The target is a BON domain-containing protein from Bdellovibrio. Its binding site combined a helical surface, rich in charged side chains, with neighbouring loops and the C-terminal tail.

Target sequence: MIKRLIIIFSLTLSSVGFAKTAEDQGRNARDTELTRSIREQIVADQNLSMRAKNITIISKNGLVTLKGAVATNQEQSRVEEIAKKSSGTKSVVNQTEVSTNY

The starting binder was an antibody Fv: VH: EVQLVESGPALVKPTQTLTLTCSFSGFSLSDGENIESWIRQPPGKALEWLALIMEVEDLYYITYSSSLKTRLTISKDTSKSQVVLTMTNMDPVDTATYYCARILYDPDEDVFMLGLWGRGTLVTVSS VL: QPVLTQPPSASGTPGQRVTISCSGSSSDIGRSIPSWYQQVPGTAPKLLIYGKNKRPSGVPDRFSGSKSATSASLAISGLQSEDEADYYCAAFNEFLGNAFVFGGGTKLTVL

The two are predicted to dock like this:
């Protein structure tokens, strides 16, 4: 979570319960490759905002969790769609929040 | 404390390619300091944004000013703590102070801003 | 093309309150929350205000910002001679290529 666009104050949660953002990421090759594939597709998407390109992506045993800010409801749906269509995804939990600035 | 320092030639001839390097040093909060940008200011004129580069894991995302994109290339070498801008086909109207900056994101306000600036380097384009 | 519009100049006497506006040419850039930068002549710009009304450490609270629909304002209360500088608004446009847009700048003169 912390290593993208999030600056020091986005360190909100390394410690909520035993499941944490970065700590919840599976460390095996399949989970790592799934997270990487989803990130690569999000970064390459020409219609996604810079904030959407920096959302947190957590993959564990095919469960993909998305966290962070997106600019619009359309972006929220788009990042979920990308995650759902990625090879190895079994289910998606979309915890992204739509910006209130627009 | 993070510092940004621009380096490059003070004088460039018309038609030449300008290469500028932004070196960053000092204490870094690593995970939140992954977006660098270039801005220029002709003498006595307004600031003009040129480009940004964002590192996302081992991927790079880059955007350019639409009016200048065919002349600009930005790259980053994180291992050297450097960002490089090249600008082709320089013309006297490109005489300006060139700044590098770091773009910061505040998740509470949900905004991007140019939070850290270098001191700038003057590039004069003259025959 | 999206632009941010500022008055080219502003002035006041010490102790007065001065405001500098920033408005967008389209709804996309106009709804973005700009940040404000102070540039003392001969120096690099520095961040003055970001978000709705956030100040970096070291910026006095007599500097404030506000935002309405497609415009924003920088306010300087208790104007001082050292406030004589150029002021820029800038916003990040997420709808046209993930790019910053600067206003034309406002030269503030303290009389």

HC and LC mark the binder's heavy and light chains, each numbered sequentially, and all other residues belong to the target. The structures and binding outcomes were all computed, with nothing measured experimentally.

Initially, CDR-H2 lay against the helical stretch from Arg36 to Val43, while CDR-H3 and CDR-L3 converged on Met50 and Arg51, and CDR-L1 met Asn101 and Tyr102. Each variant was compared with the parent, the best design up to that point, and its mutations were kept only if it improved on that parent.

HC G32P + LC R31I was expected to be a weaker binder. In CDR-L1, LC Arg31 had packed on Tyr102, whereas isoleucine found no steady partner. Proline in CDR-H1 gave up a faint contact with Ile2 and Arg4. The pose shifted and added contacts at Met50 and Arg51, but these apparently did not compensate.

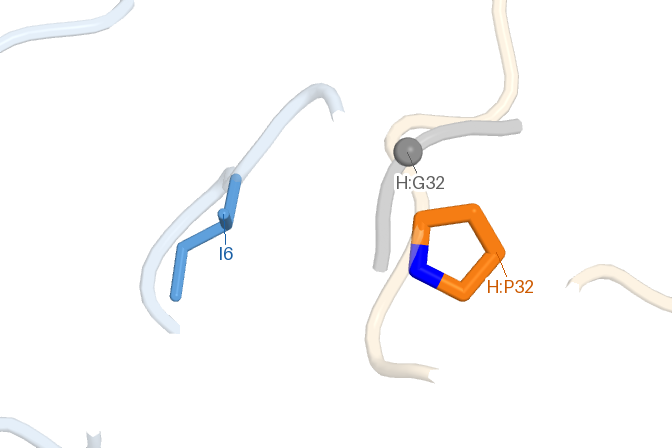
HC G32P near Ile6, with the old binder laid onto the new pose, the old side chain gray, the new one orange and target residues blue. Each close-up shows one of several predicted models, with close polar atoms joined by dashes; a bond that most other predictions lack is treated as absent in the text.

HC D31P + HC L104F + HC E109G gave a predicted loss. The new CDR-H3 phenylalanine reached Ile6, but glycine lost the backbone hydrogen bond that HC Glu109 had made to Asn101, perhaps by loosening the loop. Proline dropped a marginal contact with the target's N-terminus, and LC Glu94 stopped packing on Arg51.

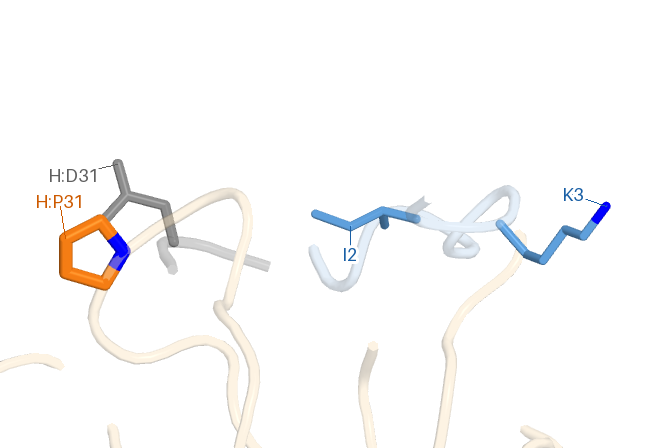
HC D31P, shown with Ile2 and Lys3.

For HC D31E + HC N34T + LC R31I, the predicted effect was negative. The CDR-H1 mutations removed only glancing contacts, with the N-terminus and Asn54. LC Ile31 merely grazed Tyr102, suggesting that a short, branched side chain could not replace arginine's long reach. Both variants carrying it had other mutations, so its share remained uncertain.

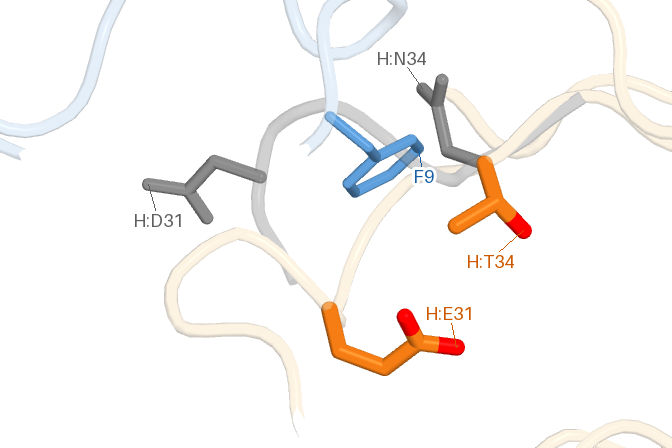
HC D31E + HC N34T near Phe9, with the old binder superimposed on the new pose.

HC D58L + LC S32R was expected to reduce affinity. The CDR-L1 arginine packed on Tyr102, which serine had only brushed, but leucine in CDR-H2 abandoned the salt bridge to Arg36 and made nothing in its place. HC Asp110 also lost its backbone hydrogen bond to Asn101. The extra packing may have been a poor exchange for those polar contacts.

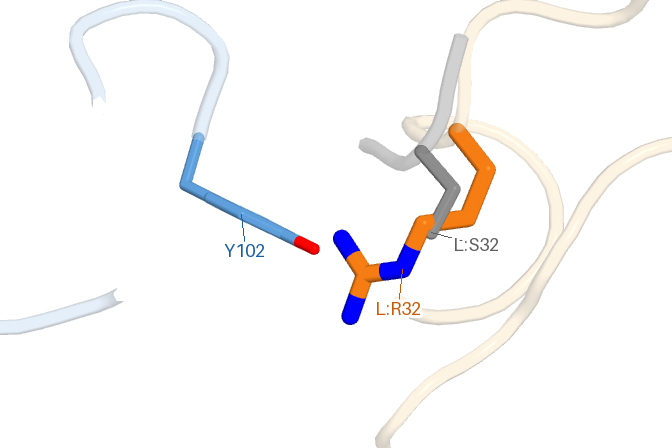
LC S32R beside Tyr102.

HC V56I + HC D110K was expected to be a stronger binder and became the parent. HC Asp110 in CDR-H3 had formed a salt bridge with Arg51 and hydrogen bonds to Arg51, Ser99 and Asn101. Lysine kept the backbone bond to Asn101 and packed on Ser99, while the CDR-H2 isoleucine retained Arg39 and traded Val43 for Lys53. As the pose moved, HC Tyr61 gained Met50, HC Tyr105 gained Arg51, and LC Phe95 switched from Tyr102 to Ala71. This repacking may have outweighed the lost salt bridge, though neither mutation was tested alone.

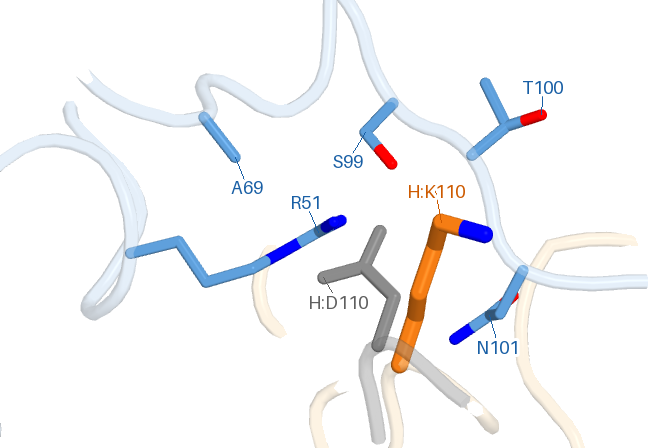
HC D110K among Arg51, Ala69, Ser99, Thr100 and Asn101.

HC L59F + HC P107R left predicted affinity about the same and was not kept. In CDR-H2, leucine had packed on Arg39 and Glu40, and the larger phenylalanine extended this to Arg36 and Val43. CDR-H3 position 107 had no steady contact with either side chain. Covering more of the helix was not enough here.

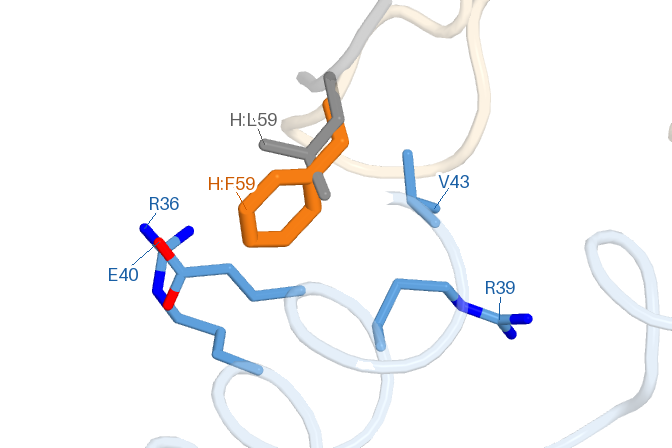
HC L59F against Arg36, Arg39, Glu40 and Val43.

LC F92L + LC L96R brought a predicted gain, and both CDR-L3 mutations were carried forward. Leucine packed on Met50 just as phenylalanine had, so that contact did not require a ring. Position 96 stayed clear of the target. HC Lys110 picked up Ala69 but lost its bond to Asn101, and HC Tyr61 left Val43. The contacts offered no clear explanation for the gain.

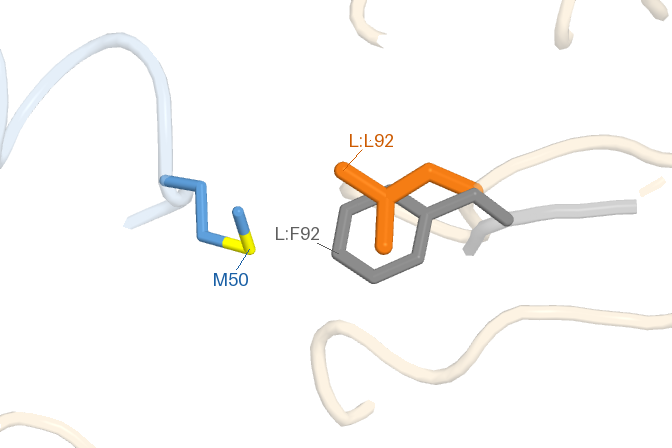
LC F92L next to Met50.

HC M54Y + HC Y61Q + LC Y50W was expected to be a much weaker binder. In CDR-H2, HC Tyr54 preserved methionine's packing on Met50 and Asn54 and added a hydrogen bond to the latter. HC Gln61 hydrogen-bonded to Lys53, but lost tyrosine's packing on both Lys53 and Met50. The LC framework tryptophan made no steady contact. New hydrogen bonds, which must compete with water, plausibly failed to repay the lost packing.

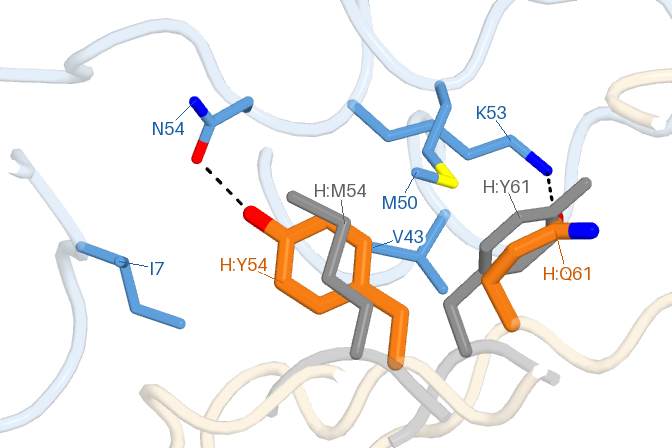
HC M54Y + HC Y61Q with Val43, Met50, Lys53 and Asn54.

A large predicted loss followed LC I33R + LC N98I. The CDR-L1 arginine kept isoleucine's packing on Asn101 and added a hydrogen bond. In CDR-L3, however, LC Asn98 had hydrogen-bonded to the backbone of Leu48 and Met50 while packing on Ser49 and Met50. Isoleucine has no polar side-chain group and retained only the Met50 packing, making it the likelier cause.

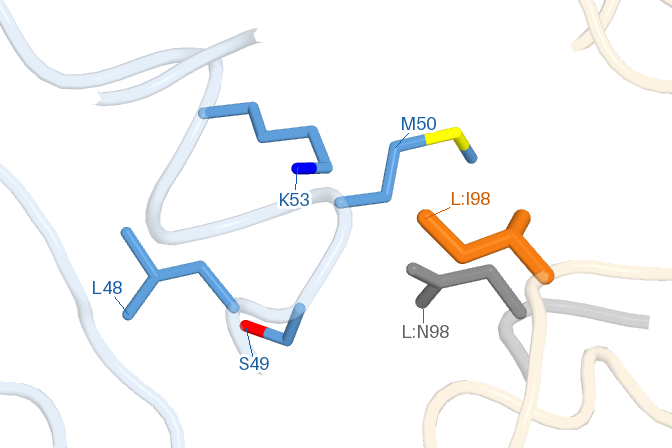
LC N98I near Leu48, Ser49, Met50 and Lys53.

The predicted effect of HC S28E + HC Y61L + LC S57G was negative. Neither the CDR-H1 nor the CDR-L2 position engaged the target before or after. HC Leu61 still packed on Met50 and Lys53, so the contacts did not show an obvious defect. A flat ring may simply have covered those flexible side chains better.

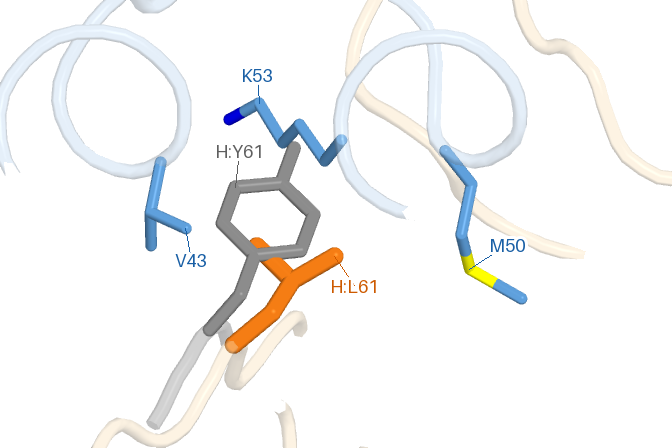
HC Y61L with Val43, Met50 and Lys53.

HC Y61M + HC F112Y was expected to reduce affinity. Methionine also preserved the contacts with Met50 and Lys53. In CDR-H3, HC Phe112 had packed on Met50 and Arg51, but tyrosine held only Met50. HC Tyr105 left Arg51 too, and although HC Lys110 gained a backbone hydrogen bond there, the thinner packing around Arg51 may have mattered more.

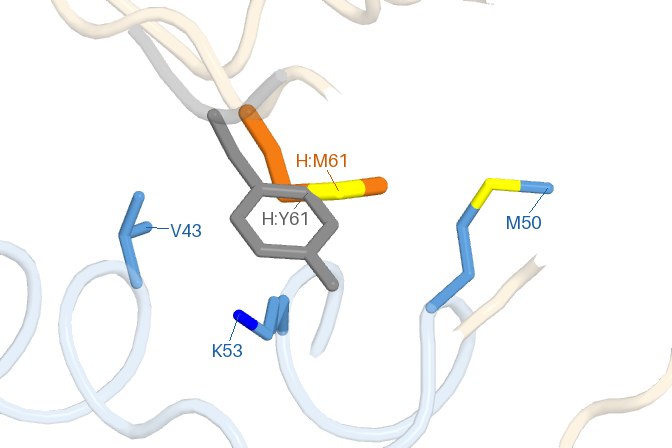
HC Y61M alongside Val43, Met50 and Lys53.

With LC S57N + LC N98G, the design was expected to be a far weaker binder. Position 57 remained away from the interface, while glycine lost all of asparagine's hydrogen bonding and packing on the Leu48 to Met50 stretch. HC Glu109 regained its bond to Asn101, to little apparent benefit. Together with the isoleucine result, this pointed to the asparagine amide as an anchor on the target's backbone.

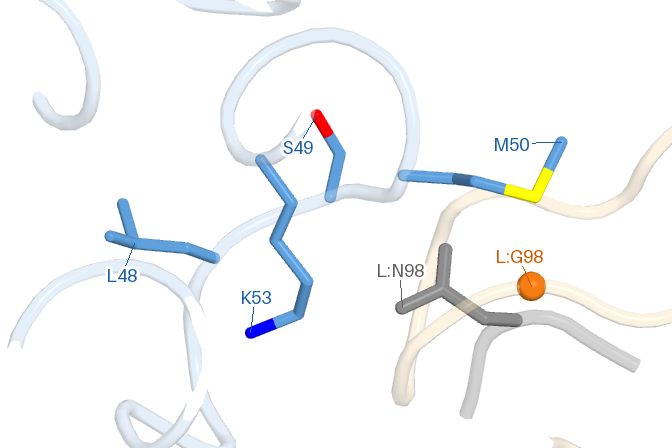
LC N98G near Leu48, Ser49, Met50 and Lys53.

HC F27Y + HC Y61D produced a large predicted loss. CDR-H1 position 27 made no steady contact in either form. HC Asp61 formed a salt bridge with Lys53 but let go of Met50, and HC Met54 lost Asn54. As with glutamine, a polar partner for Lys53 seemed a poor substitute for a side chain that also covered Met50.

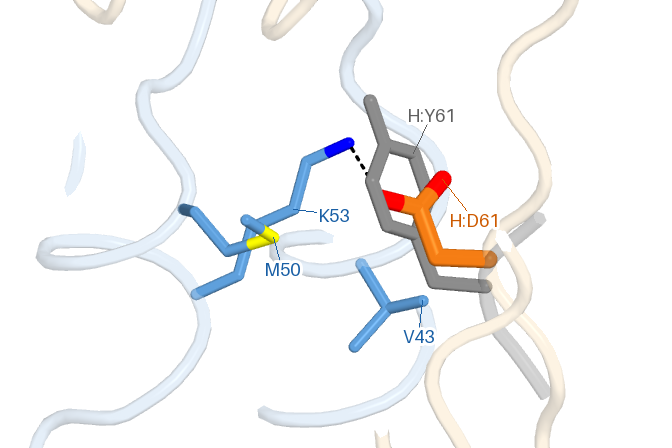
HC Y61D with Val43, Met50 and Lys53.

HC L59F + HC P107R + LC S32A was expected to enhance affinity and became the parent. Phenylalanine added Arg36 to leucine's contacts with Arg39, Glu40 and Val43, and HC Arg107 lightly touched Asn54. The CDR-L1 alanine shed serine's faint contact with Asn101. The same HC pair had been neutral earlier, so the difference could have come from the alanine, the CDR-L3 mutations adopted since, or their combination.

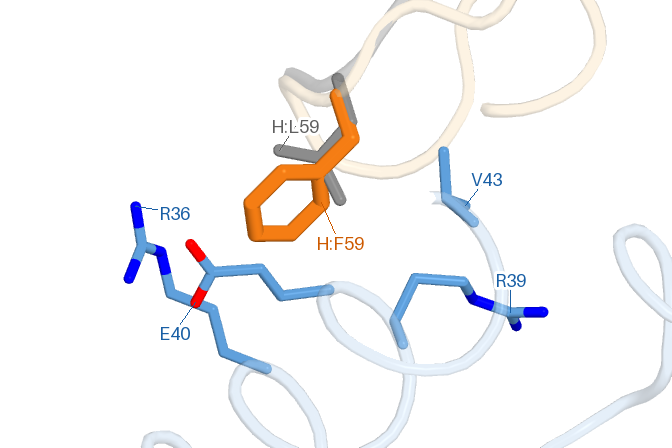
HC L59F beside Arg36, Arg39, Glu40 and Val43.

For HC L116Q + LC A32L + LC E94R, the predicted effect was strongly negative. The complex could not be modelled reliably, so the new contacts were unknown. In the parent, HC Leu116 and LC Ala32 had no steady partners, whereas LC Glu94 in CDR-L3 packed on Ser49 and Arg51, hydrogen-bonded to the backbone of Met50 and Arg51, and formed a salt bridge with Arg51. Placing another arginine opposite Arg51 was the most plausible problem.

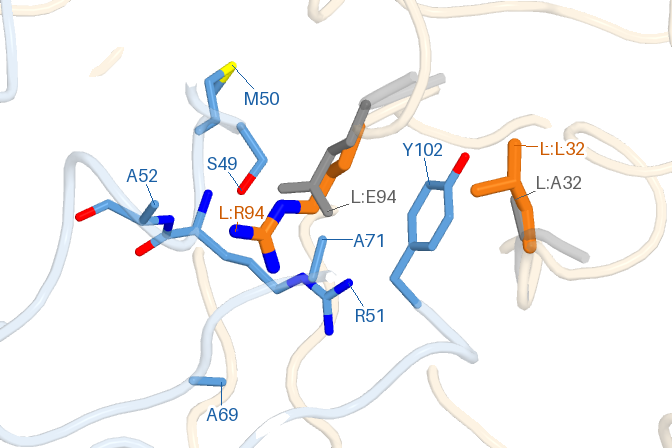
LC E94R + LC A32L laid onto the parent's pose, with target residues including Ser49, Met50, Arg51 and Tyr102.

HC F112Y + LC R31L was expected to be a weaker binder. In this parent, HC Phe112 packed on Met50, Arg51 and Asn54, and tyrosine lost Asn54. LC Leu31 packed on Tyr102, where arginine had by now only skimmed the tail, yet the design still fell behind.

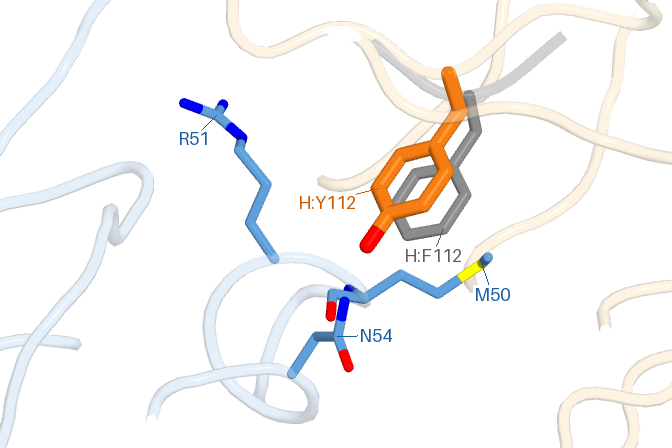
HC F112Y with Met50, Arg51 and Asn54.

HC F112Y + LC P56A likewise gave a predicted loss. The CDR-L2 position was outside the interface, and tyrosine again lost Asn54. HC Tyr61 moved from Met50 to Val43, HC Tyr105 left Arg51, and HC Lys110 exchanged Ala69 for a backbone bond to Arg51. Since HC F112Y fared worse with every partner mutation tried, its added hydroxyl probably fitted poorly here.

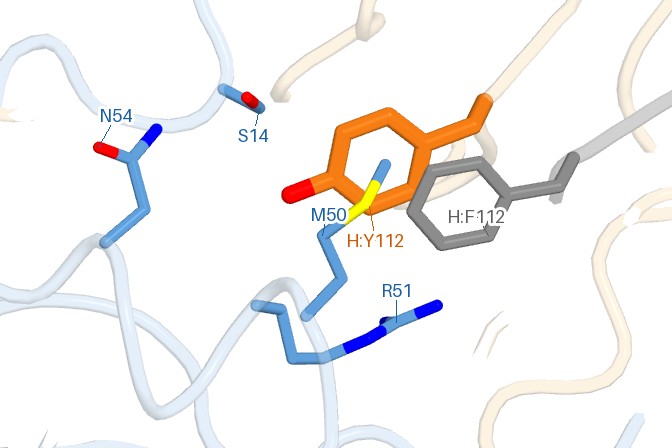
HC F112Y shown with Ser14, Met50, Arg51 and Asn54.

The best design overall carried HC V56I + HC L59F + HC P107R + HC D110K and LC S32A + LC F92L + LC L96R. It was expected to be a much stronger binder than the start, and its interface was modelled with confidence.

Final sequence: VH: EVQLVESGPALVKPTQTLTLTCSFSGFSLSDGENIESWIRQPPGKALEWLALIMEIEDFYYITYSSSLKTRLTISKDTSKSQVVLTMTNMDPVDTATYYCARILYDRDEKVFMLGLWGRGTLVTVSS VL: QPVLTQPPSASGTPGQRVTISCSGSSSDIGRAIPSWYQQVPGTAPKLLIYGKNKRPSGVPDRFSGSKSATSASLAISGLQSEDEADYYCAALNEFRGNAFVFGGGTKLTVL

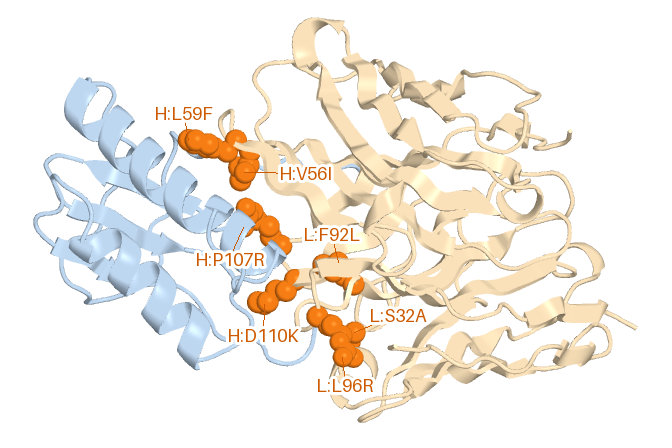
The final complex, with the target pale blue, the binder pale orange and side chains that differ from the start as orange spheres.

Because mutations came in groups and the pose kept shifting, the lessons about individual residues remained inferences. Above all, the predictions favored a largely hydrophobic enclosure for Met50, supplied by HC Ile35, Leu52, Met54, Tyr61 and Phe112 and by LC Leu92. Tyrosine suited HC position 61, spanning Met50 and Lys53, and phenylalanine suited HC position 112. Around that core, they favored precise polar partners: the LC Asn98 amide for the backbone of Leu48 and Met50, and the LC Glu94 carboxylate for Arg51, with HC Tyr105 packing on the same arginine.

On the helix, the favored arrangement paired acidic HC Glu57 with Arg39, next to hydrophobic HC Ile56 and Phe59. Toward the tail, it placed the long, basic HC Lys110 against Ala69 and Ser99 with a salt bridge to Glu97, LC Ile33 on Asn101, and LC Phe95 on Ala71.

The predictions argued against replacing HC Tyr61, especially with a small or polar side chain that released Met50, and against adding a hydroxyl at HC position 112, removing the LC Asn98 amide or reversing the charge of LC Glu94. An extra hydrogen bond or salt bridge did not rescue variants that gave up these core contacts.